# Nanobody substitutions against a Glaciecola phosphate-binding protein

The target is the phosphate ABC transporter substrate-binding protein from Glaciecola sp., possibly just one domain of it.

Target sequence: MPLVLAVHQDNEISSLDKKDVIDIYMGRYSTFPNGQIAKPVDFPTNSIERTTFYQALVGKTERKINAYWSRLLFSGRATPPLEASSKQAVIDLLGESTLIYIHKGDITKEMKIVYQL

Starting nanobody, numbered sequentially along the chain: QVQLQESGGGLVAAGGSLRLSCAASGNNFRIDEMGWYRQAPGKERELVASISSGGSTKYADSVKGRFTISRDNAKNTVYLAMASLKPEDTAVYYCAALVYVFAGDDSDDYDLKIYWGQGTQVTVSS

Modelled complex:
Amino acid sequence: MPLVLAVHQDNEISSLDKKDVIDIYMGRYSTFPNGQIAKPVDFPTNSIERTTFYQALVGKTERKINAYWSRLLFSGRATPPLEASSKQAVIDLLGESTLIYIHKGDITKEMKIVYQL
Amino acid sequence: QVQLQESGGGLVAAGGSLRLSCAASGNNFRIDEMGWYRQAPGKERELVASISSGGSTKYADSVKGRFTISRDNAKNTVYLAMASLKPEDTAVYYCAALVYVFAGDDSDDYDLKIYWGQGTQVTVSS
């Protein structure tokens, strides 16, 4: 099942391109293209969803993503995505500002797909 | 694993000086950058000073001209010389290091992690 990017059904954003997703998840921008706050969510460390996501999005292992964030956090230049404790926590964190990734088969009626990996 | 050990904190009168030290120890690691953070009661932890392996330094505006960071690469040790201390400098000071940690003998198999010391209290009396 492919991974998709989703927001809450009531979010004004209806689509993102790959660059938008990269910019938000890698800490380059803290907003959606319309200027609203974007709060990216990560799956748990070492989960298949998280590993698959970063490989598909930026061609990087989770280890390399962790190194990227260690360097930025040490310099104080950005804040990483909020790490959820489980798949259910990712679903429960879906709110007015959040951006999530999830398998297409796990999409709920409260979710709106904005990009397919 | 890498451990950071701070020393040199304590109670000092306003206008006084202290020198903090932090030594890193462990197996299969290389330090990229070291620094000092501080956290006063009810406030967020903030960067005080950092120094790269090549000697490049960075300071918070609030301590420029009063604090000096230095390192001894052979001892994996960083120092913070604190002068002209003010009551506003009162905080727990934490050593931090950005560290390559190698798994086994493979130099390409590493993590880049931040390690923190346990903290040392600095109290500046008025």
């Amino acid at each position: 099942m492919p991974l998709v990017l989703a927001v809450h059904q009531d979010n004004e954003i209806s689509s993102l391109d790959k660059k938008d997703v990269i910019d938000i998840y890698m800490g380059r921008y803290s907003t959606f293209p319309n200027g609203q706050i974007a709060k990216p969510v990560d799956f748990p460390t070492n989960s298949i969803e998280r590993t698959t996501f970063y490989q598909a999005l930026v061609g990087k292992t989770e280890r390399k993503i962790n190194a990227y964030w260690s360097r930025l956090l040490f310099s104080g230049r950005a804040t990483p995505p909020l790490e959820a404790s489980s798949k259910q926590a990712v679903i429960d964190l879906l709110g007015e500002s959040t951006l999530i990734y999830i398998h297409k088969g796990d999409i709920t009626k409260e979710m709106k797909i904005v990009y397919q990996l | 694993q890498v451990q950071l050990q701070e020393s040199g904190g304590g109670l000092v009168a306003a206008g006084g000086s202290l020198r903090l030290s932090c030594a890193a120890s462990g197996n299969n690691f290389r330090i990229d950058e070291m620094g000092w953070y501080r956290q006063a009661p009810g406030k967020e932890r903030e960067l005080v000073a950092s120094i790269s392996s090549g000697g490049s330094t960075k300071y918070a505006d609030s301590v420029k001209g009063r604090f000096t960071i230095s390192r001894d690469n052979a001892k994996n040790t960083v120092y913070l010389a604190m002068a002209s201390l003010k009551p506003e400098d009162t905080a727990v000071y934490y050593c931090a290091a950005l560290v390559y940690v190698f798994a086994g003998d493979d130099s390409d198999d590493y993590d880049l992690k931040i390690y923190w010391g346990q903290g040392t209290q600095v109290t500046v009396s008025s």

All structures and statements about binding here are predictions from modeled interfaces, not measurements.

## Glycine in place of Ser50, valine in place of Leu98

Q: What do smaller side chains do at these CDR2 and CDR3 positions of the binder?

A: The pair is expected to enhance affinity. Position 50 still only grazes the target's Phe74. Leu98 rested against the target's Ser70, Arg71 and Phe74, whereas Val98 trades Arg71 for Leu73 as the pose shifts. The binder's framework Tyr37 moves its hydrogen bond from the backbone of Phe74 to that of Leu73, and now leans on Leu73 and Thr79.

The binder's Asp32 and Tyr100 lose their salt bridge and hydrogen bond to Arg71, so a closer fit around hydrophobic Leu73 may outweigh those polar links. Both substitutions enter the parent sequence.

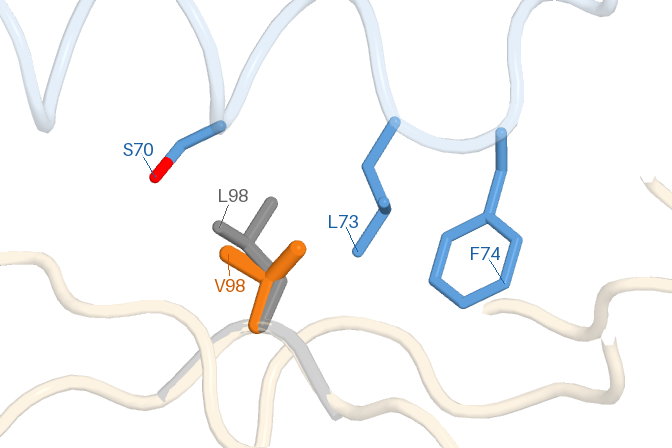
Valine in place of Leu98 (old side chain gray, new orange) beside the target's Ser70, Leu73 and Phe74 (blue), with the old binder laid onto the new pose. In every panel, a dashed line is a polar contact in that particular model; the discussion ignores those that don't recur across predictions.

## Glycine in place of Ala96, histidine in place of Tyr110

Q: How does the binder respond to trimming these CDR3 residues?

A: This variant is expected to reduce affinity, so the parent sequence stays. Ala96 lightly touched the target's Leu73 and Phe74, while glycine only skims Phe74. His110 keeps the backbone hydrogen bond to the target's Arg63, which needs no particular side chain. Elsewhere, the binder's Val98 loses its packing with Phe74, and Ile114 with Ser70. Removing alanine's methyl group may loosen the fit, though histidine could also contribute.

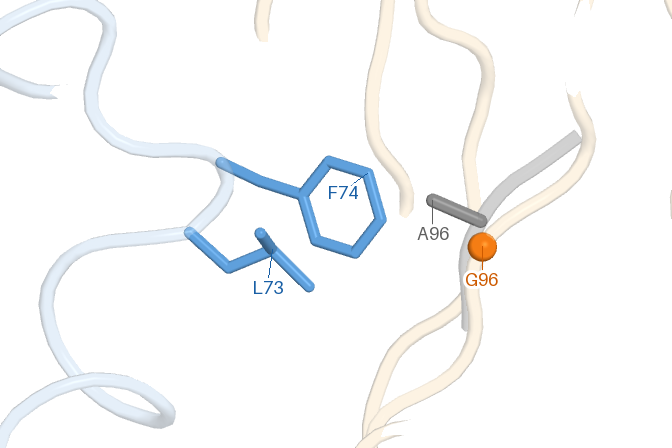
Glycine in place of Ala96, near the target's Leu73 and Phe74.

## Tryptophan in place of Lys58, leucine in place of Ala96, valine in place of Ile114

Q: What follows from redistributing hydrophobic bulk across the binder's CDR2 and CDR3?

A: A large reduction in affinity is expected, and the variant is set aside. No reliable complex emerges. In the parent sequence, Lys58 lies against the target's Ser75, Ala96 brushes Leu73 and Phe74, and Ile114 covers Trp69, Ser70 and Leu73. The larger residues might crowd the interface, while valine might leave a gap.

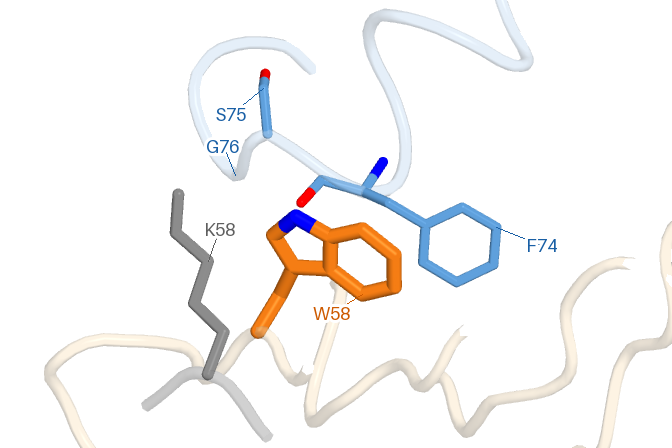
Tryptophan in place of Lys58, with the target's Phe74, Ser75 and Gly76.

## Valine in place of Met34, aspartate in place of Gly50, isoleucine in place of Val98

Q: How does the binder fare with one substitution in each CDR?

A: Together they are expected to reduce affinity sharply and are dropped. The model cannot place this binder with confidence. Met34, Gly50 and Val98 all bordered the target's Phe74, the first two only lightly. Aspartate beside an aromatic ring could be costly, since a buried charge gives up its surrounding water, but its effect is not isolated.

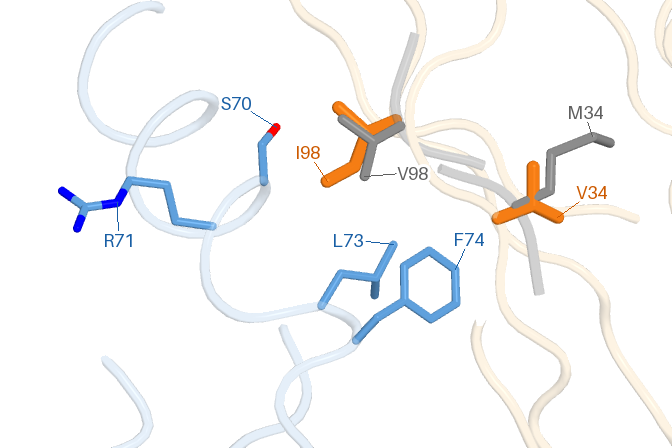
Isoleucine in place of Val98 and valine in place of Met34, laid onto the parent pose near the target's Ser70, Arg71, Leu73 and Phe74.

## Asparagine in place of Gly35, glutamate in place of Tyr110, glutamine in place of Ile114

Q: What happens when the binder's CDR1 and CDR3 become more polar?

A: Affinity is expected to fall steeply, leaving the parent sequence unchanged. The binding pose becomes uncertain. Gly35 sat at the edge of the target's Phe74, Tyr110 bonded to Arg63 through its backbone, and Ile114 lay across Trp69, Ser70 and Leu73. The two new amides may lack hydrogen-bond partners on this largely nonpolar surface.

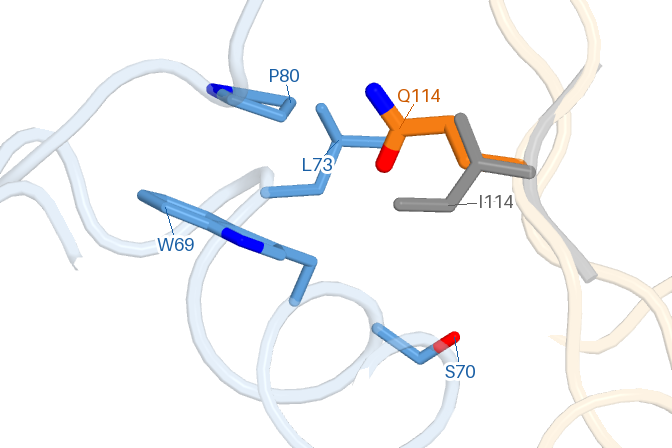
Glutamine in place of Ile114, laid onto the parent pose by the target's Trp69, Ser70, Leu73 and Pro80.

## Arginine in place of Gly50, tyrosine in place of Lys113

Q: What do larger side chains do at these CDR2 and CDR3 sites of the binder?

A: They are expected to reduce affinity greatly, and neither is kept. Gly50 had only glancing contact with the target's Phe74, as did Lys113 with Thr45, Asn46, Asn66 and Ser70. The variant has no dependable pose, so the cause is unclear, although a long, charged arginine may fit poorly where glycine sat.

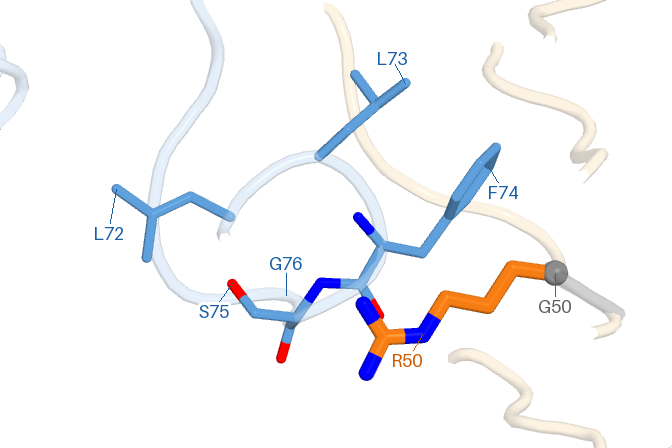
Arginine in place of Gly50, laid onto the parent pose beside the target's Leu72 through Gly76.

## Glutamate in place of Val98, valine in place of Tyr110, tyrosine in place of Leu112

Q: What comes of this reworking of the binder's CDR3?

A: Much weaker affinity is expected, so the parent sequence stands. No convincing complex is modeled. Val98 nestled against the target's Ser70, Leu73 and Phe74, a setting that probably suits a carboxylate poorly. Replacing Leu112, which rested on Ser70, or Tyr110, which bonded to Arg63, may add to the loss.

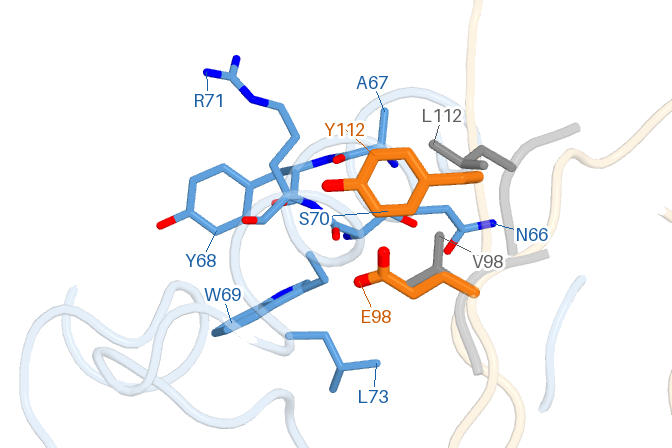
Glutamate in place of Val98 and tyrosine in place of Leu112, laid onto the parent pose along the target's Asn66 through Arg71 and Leu73.

## Alanine in place of Glu33, threonine in place of Val98, leucine in place of Lys113

Q: What if the binder sheds charges in CDR1 and CDR3 and gains a hydroxyl at position 98?

A: This combination is expected to enhance affinity, and it becomes the parent sequence. Ala33 packs against the target's Phe74 as glutamate did, but without a charge beside the ring. Threonine, similar in shape to valine, keeps Ser70 and Leu73 while letting go of Phe74. Leu113 settles against the target's Asn66, which lysine only brushed. Neutral, better-seated side chains plausibly explain the gain, but no single substitution can take the credit.

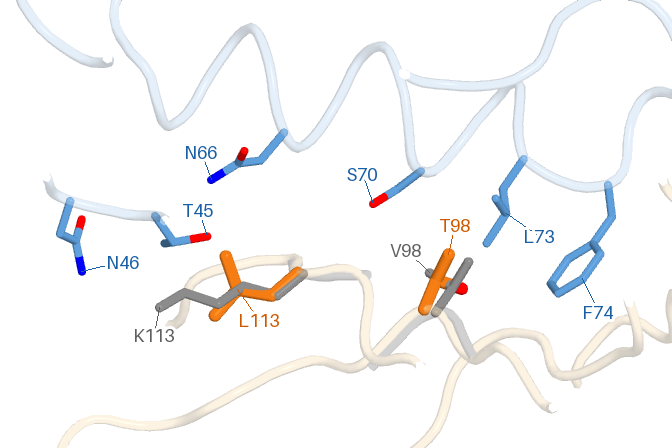
Threonine in place of Val98 and leucine in place of Lys113, with the target's Thr45, Asn46, Asn66, Ser70, Leu73 and Phe74.

## Tryptophan in place of Ala33, isoleucine in place of Gly35, leucine in place of Thr98

Q: How does extra hydrophobic bulk in the binder's CDR1 and CDR3 affect binding?

A: It is expected to reduce affinity heavily and is not carried forward. The complex loses any well-defined arrangement. Ala33 and Gly35 faced the target's Phe74, while Thr98 met Ser70 and Leu73. Enlarging all three may fill the space those target residues need.

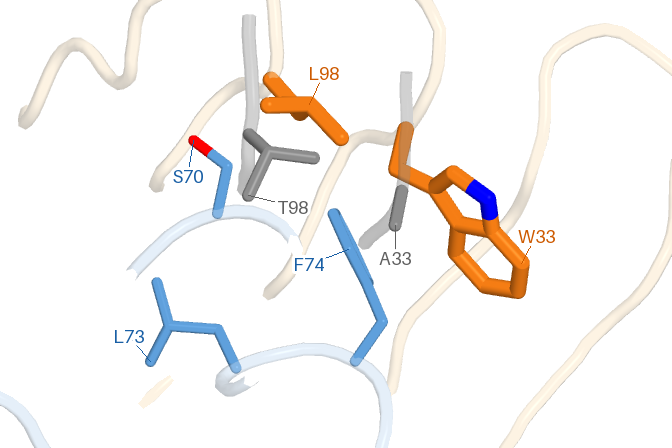
Leucine in place of Thr98 and tryptophan in place of Ala33, near the target's Ser70, Leu73 and Phe74.

## Glutamate in place of Gly50, methionine in place of Ala96

Q: What is the effect of long, flexible side chains at these CDR2 and CDR3 positions of the binder?

A: A severe drop in affinity is expected, and both are discarded. The model finds no trustworthy pose. Gly50 grazed the target's Phe74 and Ala96 pressed against it, so charge from one substitution or crowding from either could displace the ring.

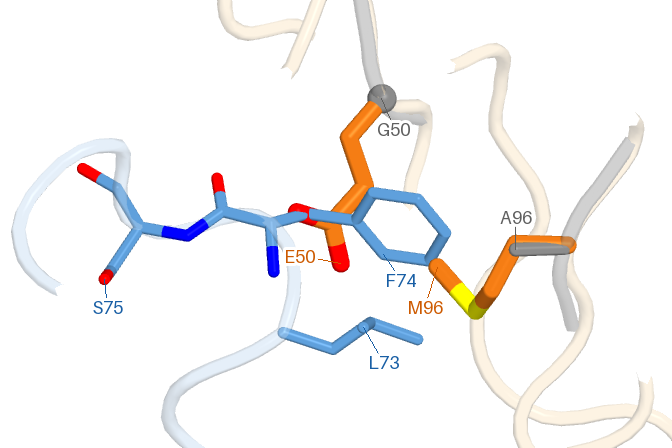
Methionine in place of Ala96 and glutamate in place of Gly50, laid onto the parent pose by the target's Leu73, Phe74 and Ser75.

## Tyrosine in place of Ala33, phenylalanine in place of Lys58, phenylalanine in place of Thr98

Q: How does the binder do with a new aromatic ring in each CDR?

A: The rings are expected to reduce affinity by a wide margin, so the parent sequence is retained. The binder's placement is unresolved. Ala33 contacted the target's Phe74, Lys58 skirted Phe74 through Gly76, and Thr98 met Ser70 and Leu73. Aromatic rings can stack favorably, but these may lack the room.

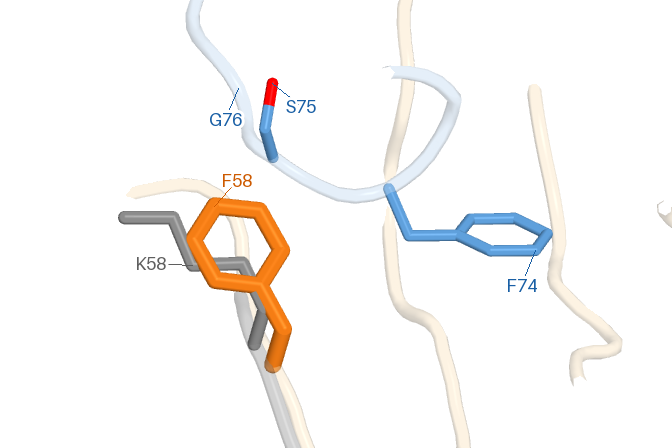
Phenylalanine in place of Lys58, laid onto the parent pose near the target's Phe74, Ser75 and Gly76.

## Isoleucine in place of Gly35, glutamate in place of Tyr110, glutamate in place of Leu113

Q: What do a branched CDR1 residue and a more acidic CDR3 do for the binder?

A: Expected affinity is far lower, and none is adopted. Tyr110 lay just within reach of the target's Arg63, which might attract glutamate, yet no credible pose results. Glu113 removes the leucine that rested on the target's Asn66, and Ile35 adds bulk where glycine skimmed Phe74. Either could be responsible.

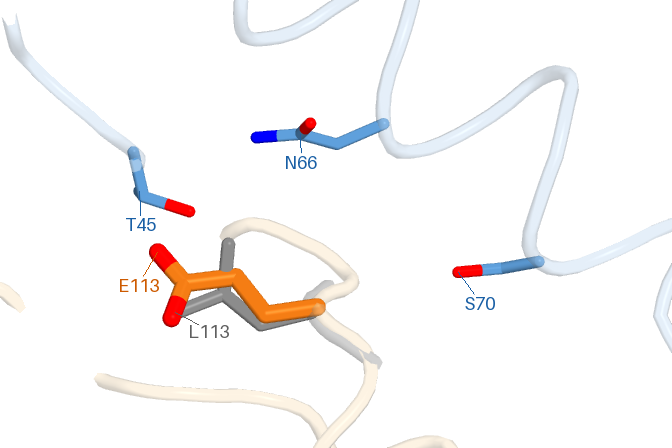
Glutamate in place of Leu113, laid onto the parent pose with the target's Thr45, Asn66 and Ser70.

## Leucine in place of Thr98, lysine in place of Leu113

Q: What happens when these CDR3 positions of the binder revert to their starting residues?

A: The reversion is expected to reduce affinity substantially and is not kept. Leu98 meets the target's Ser70, Arg71 and Phe74, giving up threonine's contact with Leu73. Lys113 loses the packing on Asn66 and only grazes Ser70.

The pose shifts, restoring the binder's original bonds from Asp32 and Tyr100 to Arg71, and from Tyr37 to the Phe74 backbone. Meanwhile, the binder's Tyr37, Leu47 and Leu112 lose their packing on Leu73, Phe74 and Ser70, respectively. Again, close packing seems to matter more than bonds to Arg71.

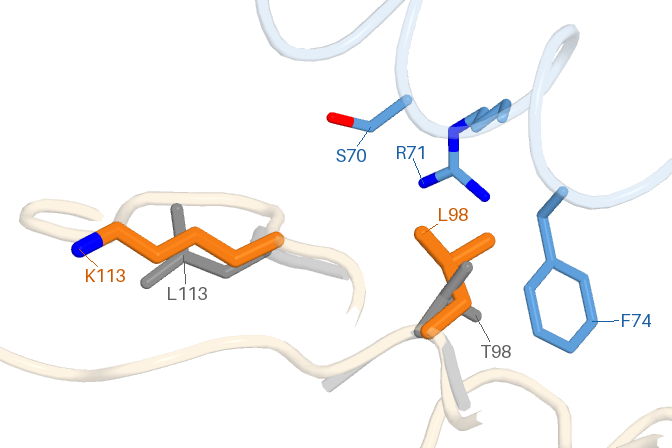
Leucine in place of Thr98 and lysine in place of Leu113, with the target's Ser70, Arg71 and Phe74 and the old binder laid onto the new pose.

## Glycine in place of Ala33, glycine in place of Ala96

Q: What does removing a methyl group from both CDR1 and CDR3 do to the binder?

A: It is expected to reduce affinity markedly, so both alanines stay. Each packed against the target's Phe74, which the glycines hardly reach. The methyl groups probably help enclose the ring, and glycine may also loosen the backbone.

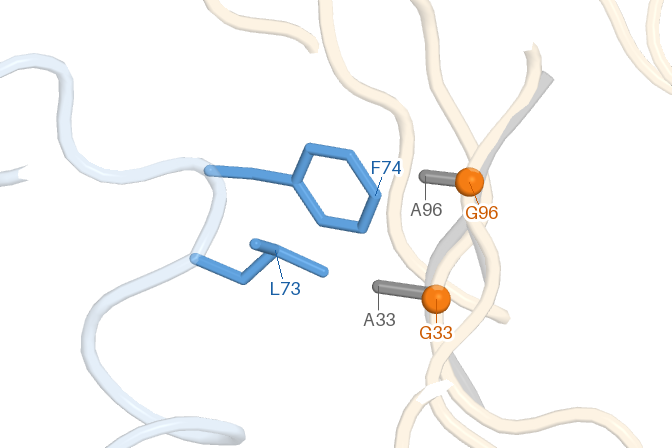
Glycine in place of Ala96 and of Ala33, beside the target's Leu73 and Phe74.

## Glutamate in place of Ala33, leucine in place of Thr98

Q: How does the binder respond to regaining these original CDR1 and CDR3 residues?

A: A major loss of affinity is expected, and the parent sequence remains. No pose is modeled with confidence. Glutamate returns a charge to the site facing the target's Phe74, and leucine enlarges the residue facing Ser70 and Leu73. The starting binder accommodated both, so their effect apparently depends on the surrounding sequence.

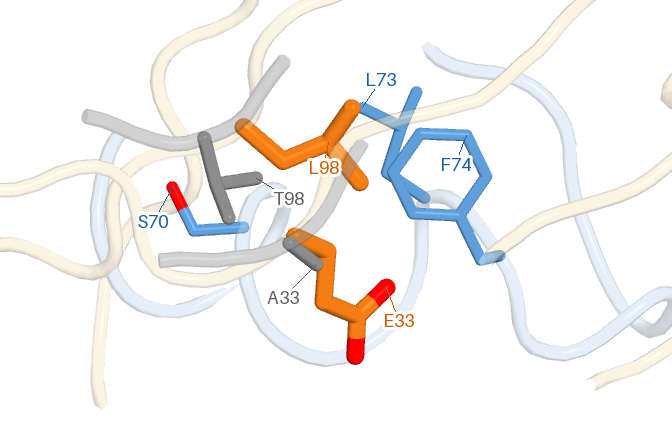
Leucine in place of Thr98 and glutamate in place of Ala33, laid onto the parent pose near the target's Ser70, Leu73 and Phe74.

## Leucine in place of Thr98, proline in place of Ala103

Q: What results from pairing this leucine with a proline further along the binder's CDR3?

A: The pair is expected to reduce affinity strongly and is left behind. Leu98 again exchanges the target's Leu73 for Arg71 and Phe74, and the binder's Leu113 comes away from Asn66. Position 103 makes no lasting target contact with either residue. Leucine is therefore the likelier cause, though proline could reshape the loop.

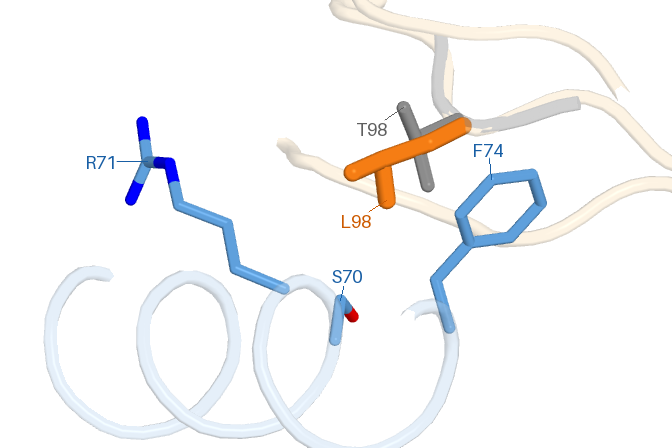
Leucine in place of Thr98, with the target's Ser70, Arg71 and Phe74 and the old binder laid onto the new pose.

## Tyrosine in place of Gly50, tryptophan in place of Asp111

Q: What do aromatic residues bring to these CDR2 and CDR3 sites of the binder?

A: They are expected to reduce affinity considerably, and neither is retained. Tyr50 packs against the target's Phe74, which glycine only skimmed, and the binder's Leu47 gains contact with Gly76. Trp111 spreads over the target's Asn46, Glu62 and Arg63. However, aspartate's salt bridge to Arg63 disappears, and the binder's Thr98 loses its packing on Leu73. The added contacts apparently fail to compensate.

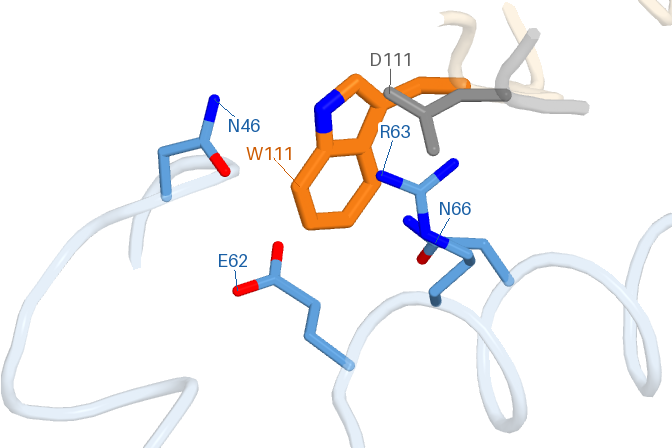
Tryptophan in place of Asp111, with the target's Asn46, Glu62, Arg63 and Asn66.

## Ala33, Gly50, Thr98 and Leu113 together

The best design carries alanine in place of Glu33, glycine in place of Ser50, threonine in place of Leu98 and leucine in place of Lys113. These are expected to enhance affinity greatly over the start, although the modeled interface is only moderately confident.

Final sequence: QVQLQESGGGLVAAGGSLRLSCAASGNNFRIDAMGWYRQAPGKERELVAGISSGGSTKYADSVKGRFTISRDNAKNTVYLAMASLKPEDTAVYYCAATVYVFAGDDSDDYDLLIYWGQGTQVTVSS

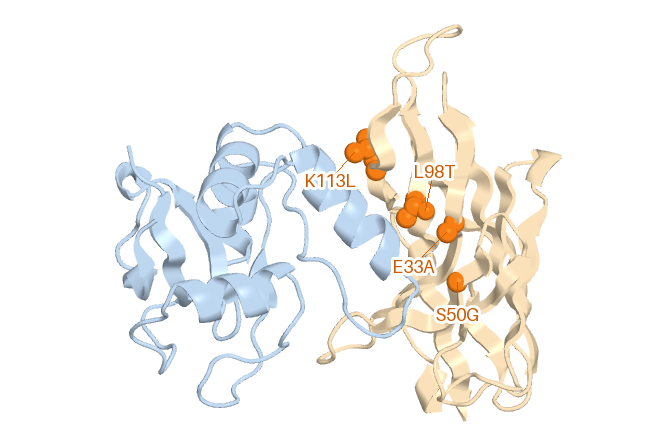
The final complex, with the target pale blue, the binder pale orange and side chains that differ from the start as orange spheres.

## What this target wants from a binder

The predictions favor a snug, largely nonpolar seat for the target's Leu73 and Phe74. The binder's Ala33, Ala96 and Leu47 pack around Phe74, with Gly35 and Gly50 nearby. Framework Tyr37 contacts both target residues and Thr79 while hydrogen-bonding to the Leu73 backbone. Framework Trp116 also covers Leu73, and Glu44 touches the target's Lys39.

Along the target's helix, the models favor compact threonine or valine at binder position 98, facing Ser70 and Leu73. Hydrophobic Leu112, Leu113 and Ile114 cover Asn66, Trp69, Ser70 and Leu73 between them, and acidic Asp111 pairs with Arg63.

The predictions discourage bulk or charge at binder positions 33, 50 and 98, larger residues at 35 and 96, and stripping both alanines to glycine. They also argue against trading Leu73 packing for bonds to Arg71. Because every variant combines substitutions, these preferences are inferences about individual positions.